Client: The target is a GIY-YIG domain-containing protein from Bacteroidales.

Target sequence: MNDIIQRLKSDGFEGFIFVENLMQSRKMIPSYSGVYIILRLKDSEPEFLEQGTGGFFKKKEPRNPNVSIAELRDNWVPNEAIMYIGKATSLKKRLGSYLRFGEGKFATHWGGRYIWQLKDSRELLVCWKETDENPRVVEEEMIAQFKKEHGGKRPFANLKD

Starting minibinder sequence: NALLELKLELDIKWAIKLGQNVIATATSKKKKIKKAELKKDIKAFIKGTEIVKRSAKAVKKSL

Predicted complex (target, then binder):
Amino acid sequence: MNDIIQRLKSDGFEGFIFVENLMQSRKMIPSYSGVYIILRLKDSEPEFLEQGTGGFFKKKEPRNPNVSIAELRDNWVPNEAIMYIGKATSLKKRLGSYLRFGEGKFATHWGGRYIWQLKDSRELLVCWKETDENPRVVEEEMIAQFKKEHGGKRPFANLKD
Amino acid sequence: NALLELKLELDIKWAIKLGQNVIATATSKKKKIKKAELKKDIKAFIKGTEIVKRSAKAVKKSL
């Protein structure tokens, strides 16, 4: 548990701020490009919401962001802290959009939306790493390593396509 | 339990940072937006202290 935080710190990750705290102020998130990770530190079974706290994607014809509990359970990766791996050209803008969506507001992206069907989503931990490298490449490498360690499975909220 | 203690630690660290933001804004010489920014920083800080109070009570209860 603390081991994953220390490993990520040694890999250059910073922040480690709970979602509920970031919802109060995002002033500390850098505007630079990078990657970010959403962590669940509890080892208890997840509780899924049929109607999560996520908002909507298209204002005029909004799509339902929620999926069935069965689909959430099928995607669950047991005994794993990493829930989502994301990338951004601006960490501040992307995490801001991500958190506003989680508050039920409009957003232009809903990647990682399964997070918001977790009952304990506000207790998830956020960290990030600034990078001069192409964030898409860094993200792909991180997801590839995760898949290698988990029999080809992606993190819980990292959807295919 | 170790998770409750970690949460308290991280909540406290975050609240300290929020307090530092209040101080930085309150001592800023940029008068034009200072009042609105200070209100925003204070609101965030107050909420941060409420979160710390909740996590501290949870640790105390678990002892």

Consultant: All structures and binding effects here are predictions, not measurements, and may be mistaken.

Client: What does A44H do in the binder's second helix?

Consultant: Predicted binding is reduced. Alanine only grazes target Q24 and S25, while histidine rests against S25. Elsewhere, binder L18 meets target M28, but binder K13 approaches target K9, and that repulsion may offset the added packing. The starting design remains the current lead.

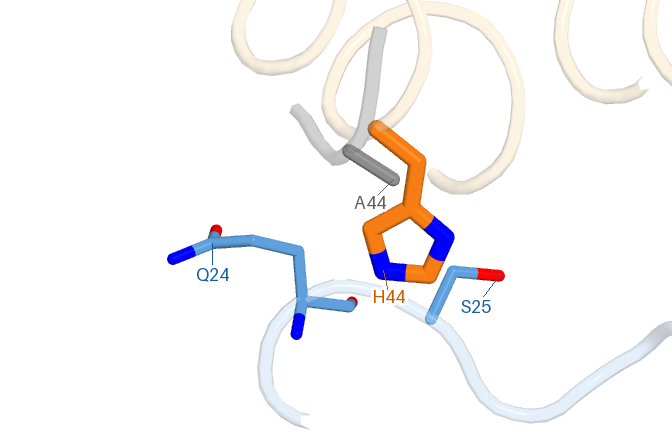
A44H beside target Q24 and S25, with the old side chain gray, the new one orange and target residues blue. Dashes in these pictures mark polar contacts in a single prediction; the text goes by what most predictions agree on, which may be fewer bonds.

Client: What about D41E/R54V, also in helix 2?

Consultant: This variant is predicted to bind far worse, with no reliable placement on the target. In the current lead, D41 forms a salt bridge with target K27, and R54 another with target E20. Valine removes one charge and glutamate extends the other, but their effects cannot be separated.

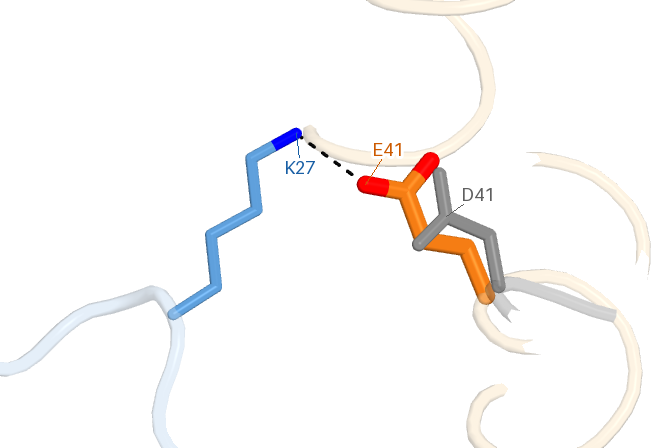
D41E with target K27.

Client: And K13E/K53E, one in each helix?

Consultant: Predicted binding is essentially unchanged. Neither position holds a steady target contact with either charge, which probably explains the tolerance. Binder I51 loses its contact with target E20 at little apparent cost. The substitutions are not kept.

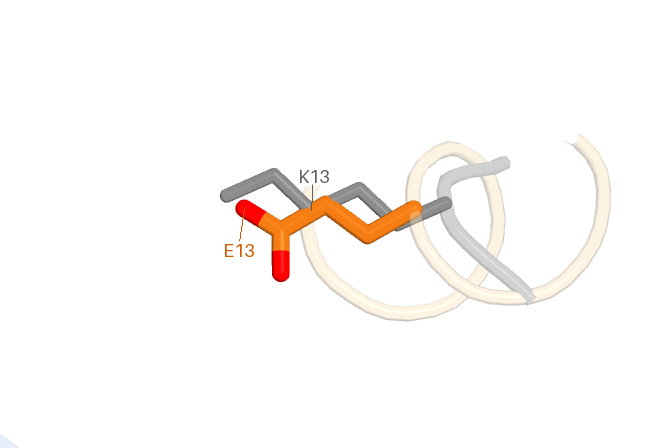
K13E, with no target residue close enough to draw.

Client: How does L10Y/D11Q/E37L fare?

Consultant: It is predicted to bind worse. In helix 1, Y10 keeps leucine's contacts with target F18 and L125 and adds I5 and F16. Q11 retains the hydrogen bond to target N21 and replaces a repulsion from E20 with another hydrogen bond. However, E37L in helix 2 removes a salt bridge to target K27, while binder L6 and K47 lose target I5 and Q24, respectively. Those losses may outweigh the gains.

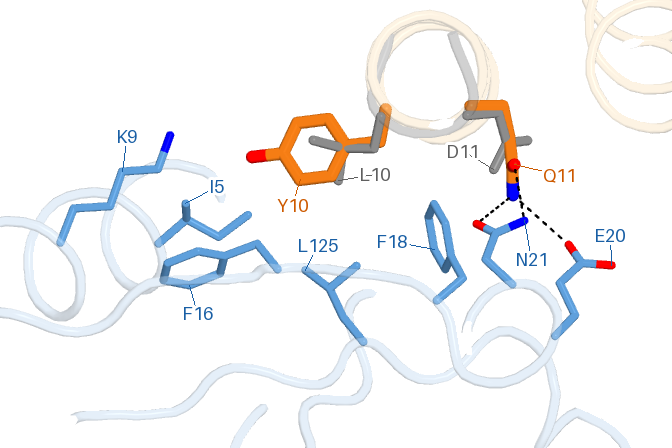
L10Y/D11Q among target I5, K9, F16, F18, E20, N21 and L125.

Client: What happens with L6Y/D11M/W14Q, all in helix 1?

Consultant: The variant has reduced predicted binding. Y6 reaches target N2 and L41 as well as I5. M11 trades the hydrogen bond to target N21 for contact with F18. W14 covers target I17, N21, S25 and M28, whereas Q14 lies against I17 and F18 and hydrogen-bonds to N21 and the F16 and F18 backbone. Binder K7 also loses its salt bridge to target E20. The new contacts may not repay the lost ring and charge pair.

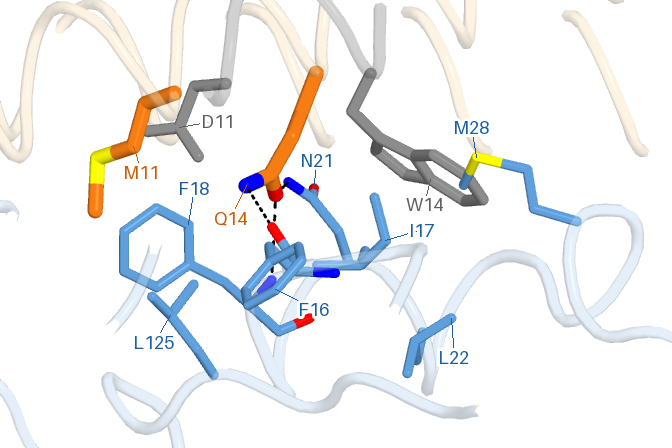
W14Q/D11M with target F16, I17, F18, N21, L22, M28 and L125.

Client: And D41Q alone?

Consultant: Predicted binding is sharply reduced, and no dependable bound arrangement emerges. Neutral glutamine cannot reproduce aspartate's salt bridge to target K27. As the only substitution, it suggests that this pairing is an important anchor.

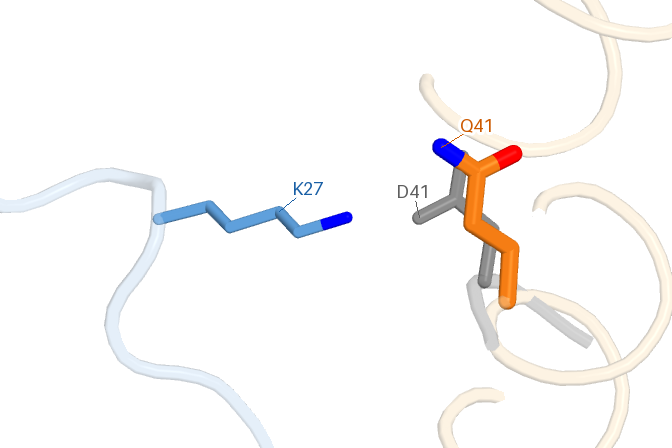
D41Q with target K27.

Client: What does W14F do?

Consultant: It improves predicted binding. Phenylalanine covers the same target residues, I17, N21, S25 and M28, without tryptophan's hydrogen bond to the N21 backbone. Binder L6 and K17 also loosen from target I5 and M28, respectively. The smaller ring may fit more comfortably, though the contacts alone do not explain the gain. This variant becomes the current lead.

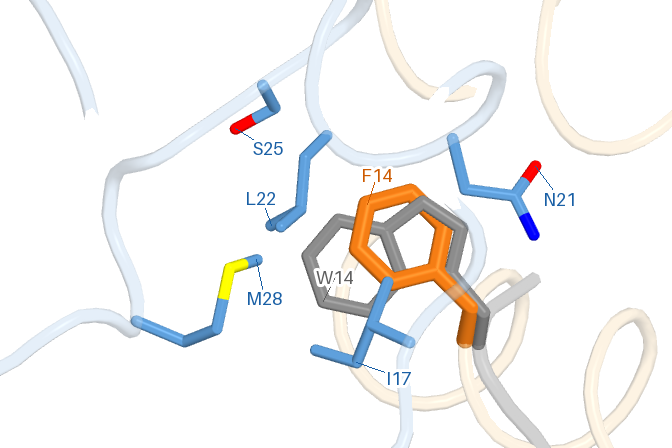
W14F against target I17, N21, L22, S25 and M28.

Client: How about K30D, in the binder's loop?

Consultant: Predicted binding stays about the same. Neither lysine nor aspartate engages the target steadily, so the charge here seems to matter little. The current lead keeps K30.

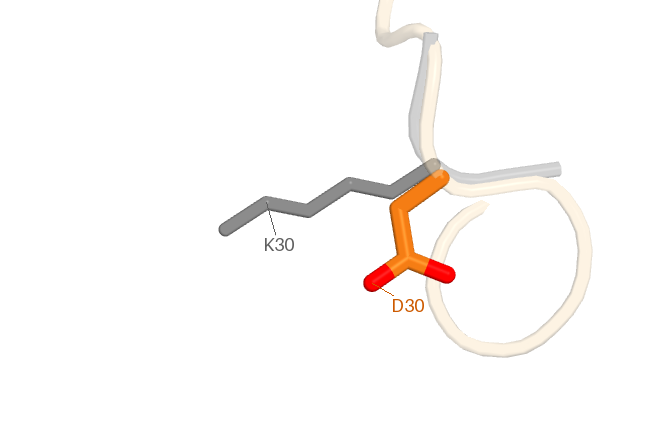
K30D, with no target residue near enough to show.

Client: What comes of L6N/K47Q/I51Q?

Consultant: Predicted binding falls steeply, leaving the binder's position uncertain. In the current lead, L6 brushes target N2, I5 and L41, K47 lies against Q24, and I51 against E20. Three amides may supply too little nonpolar surface, but no single substitution can be blamed.

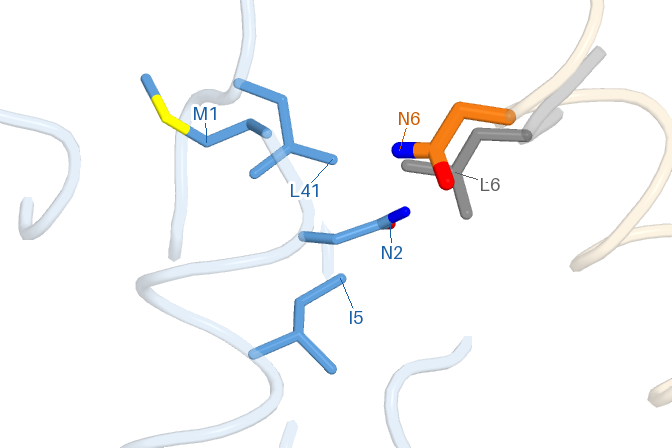
L6N near target M1, N2, I5 and L41.

Client: And L10W/F14Y?

Consultant: That pair is predicted to bind much worse, without a trustworthy docked structure. L10 normally sits against target F18 and L125, and F14 against the patch around target I17 and M28. Tryptophan adds bulk and tyrosine adds a hydroxyl that needs a partner when buried, so either could upset the fit.

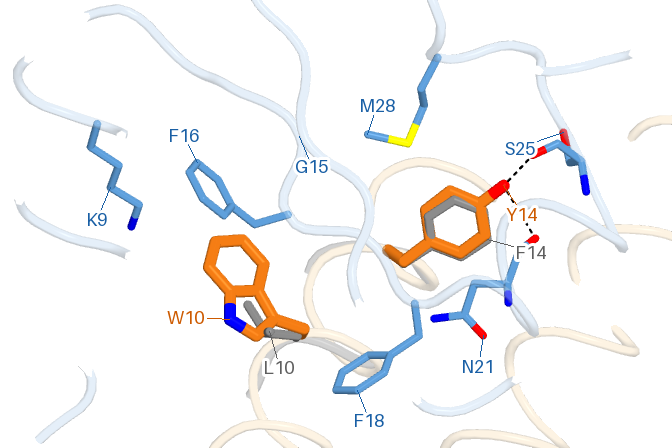
L10W/F14Y with target K9, G15, F16, F18, N21, S25 and M28.

Client: What is the result of G19F/I51V/K57E?

Consultant: Predicted binding is improved. V51 keeps isoleucine's contact with target E20, while positions 19 in helix 1 and 57 in helix 2 have no steady target contact before or after. Binder D11 no longer sits close to the like-charged target E20, which may help, and replacing glycine could stabilize helix 1. The credit belongs to the set, and all three join W14F in the current lead.

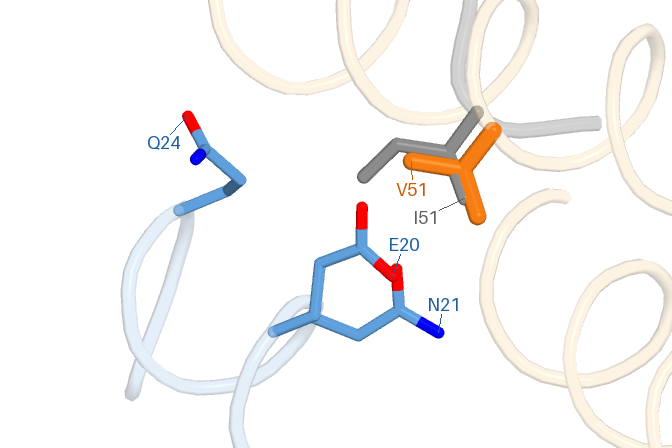
I51V beside target E20, N21 and Q24.

Client: How does L10N/K47T compare?

Consultant: It is predicted to bind far worse and cannot be placed with confidence. Asparagine is a poor chemical match for target F18 and L125, which leucine contacts, and threonine may be too short to replace lysine against target Q24. Either or both could be responsible.

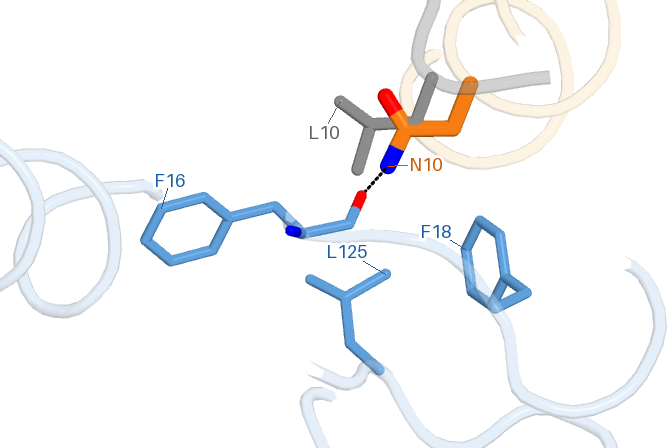
L10N with target F16, F18 and L125.

Client: What about S55T in helix 2?

Consultant: It leaves predicted binding effectively unchanged. Neither serine nor threonine makes a lasting target contact, and the current lead stays as it is.

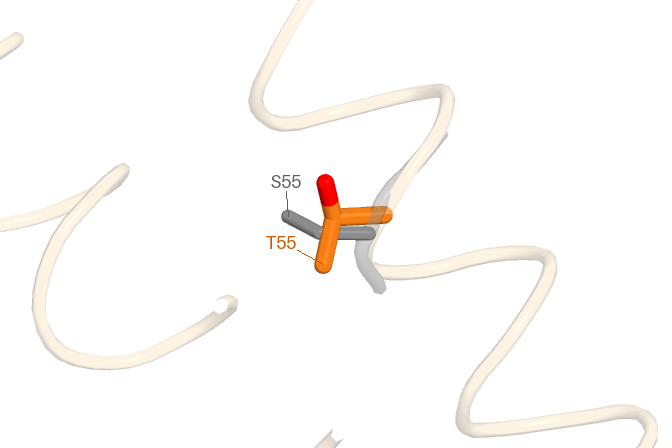
S55T, with no target residue within drawing distance.

Client: And D11N/F14N/A44Q?

Consultant: Together they reduce predicted binding. N11 keeps the hydrogen bond to target N21 and adds contact with F18, while Q44 turns alanine's light touch into hydrogen bonds with target S25 and the Q24 backbone. Binder K7 switches its salt bridge from target E20 to E123. N14 still meets target N21 but loses I17 and M28, suggesting that extra polar contacts do not replace this hydrophobic cover.

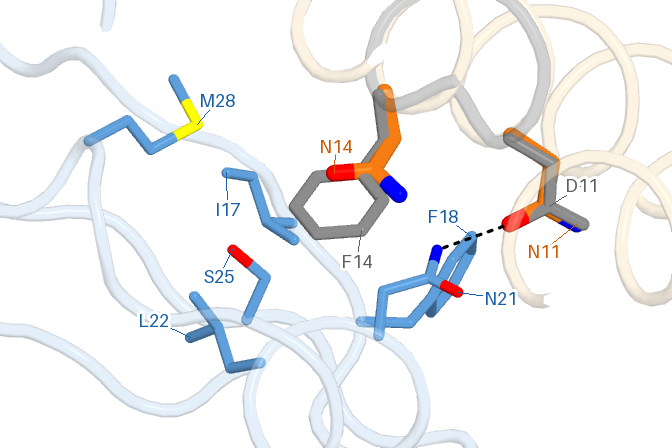
D11N/F14N among target I17, F18, N21, L22, S25 and M28.

Client: What does L18A/S55T do?

Consultant: This variant is predicted to bind better. In helix 1, L18 skims target S25, whereas A18 skims M28. Position 55 still has no steady contact. Elsewhere, binder K17 meets target M28, binder T25 hydrogen-bonds to target K27, and binder A44 settles against target Q24. Since S55T alone changes little, the smaller residue at 18 plausibly lets the surfaces close up. Both substitutions enter the current lead.

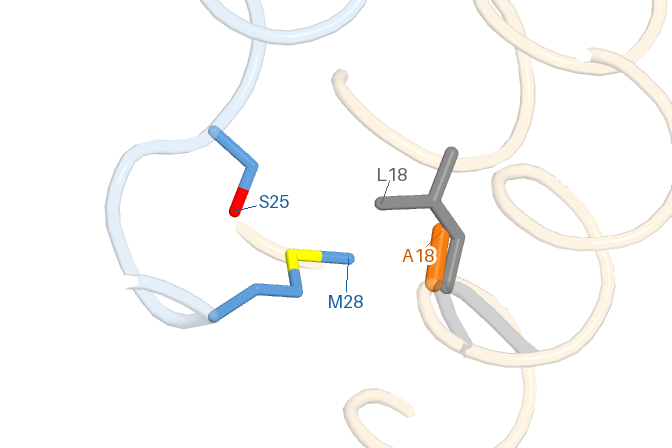
L18A near target S25 and M28.

Client: And D11P?

Consultant: Predicted binding is greatly reduced. Proline touches target F18 but gives up the hydrogen bond to N21. Binder K7 and L10 lose target F18, and binder L3 loses target K42, consistent with proline distorting helix 1. Binder K47 gains packing and a salt bridge with target E20, and V51 reaches target F18, apparently without compensating.

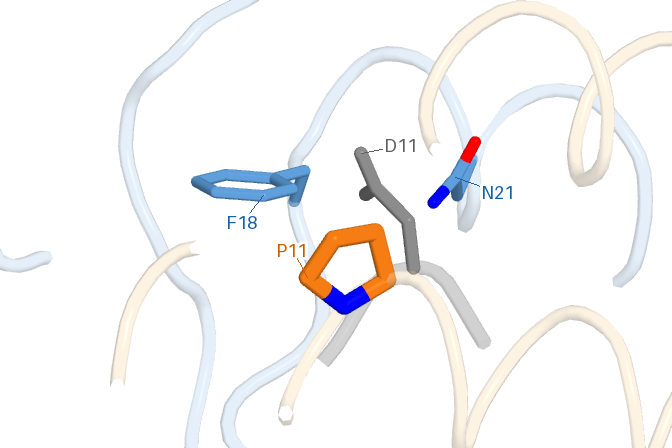
D11P with target F18 and N21.

Client: Which design is best overall?

Consultant: The one carrying W14F/L18A/G19F/I51V/S55T/K57E. It is predicted to bind far better than the start, with a confidently modelled interface.

Final sequence: NALLELKLELDIKFAIKAFQNVIATATSKKKKIKKAELKKDIKAFIKGTEVVKRTAEAVKKSL

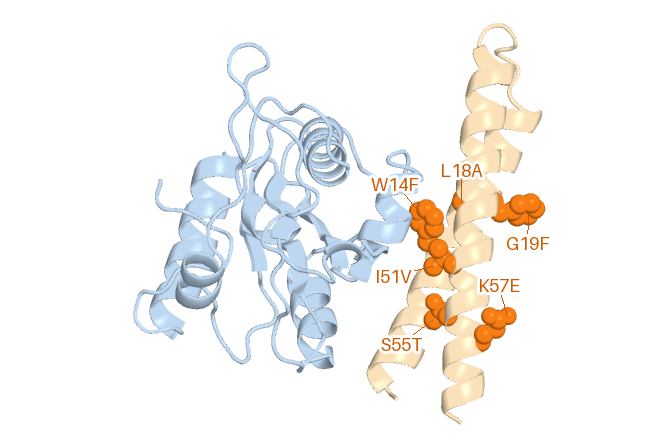
The final complex, with the target pale blue, the binder pale orange and side chains that differ from the start as orange spheres.

Client: What does this target want from a binder?

Consultant: The predictions favor an intact first helix with moderately sized hydrophobic side chains: leucine at 10 against target F18 and L125, and phenylalanine at 14 across target I17, N21, S25 and M28. Binder L3 and L6 extend the packing, D11 hydrogen-bonds to target N21, and a small residue appears to suit position 18.

They also favor complementary charges around that core. Binder D41 and E37 pair with target K27, with the clearest evidence for D41, while binder K7 and R54 pair with target E20. Binder A44 and K47 rest against target Q24, and V51 against target E20.

The predictions argue against proline at 11 and against neutralizing D41. Polar replacements at 10 or 14 and bulkier rings at 10 also look unfavorable, though that evidence comes from combined substitutions. Charge reversals at 13, 30 and 53 seem tolerated, but new hydrogen bonds appear a poor trade when they cost the hydrophobic core or its flanking salt bridges.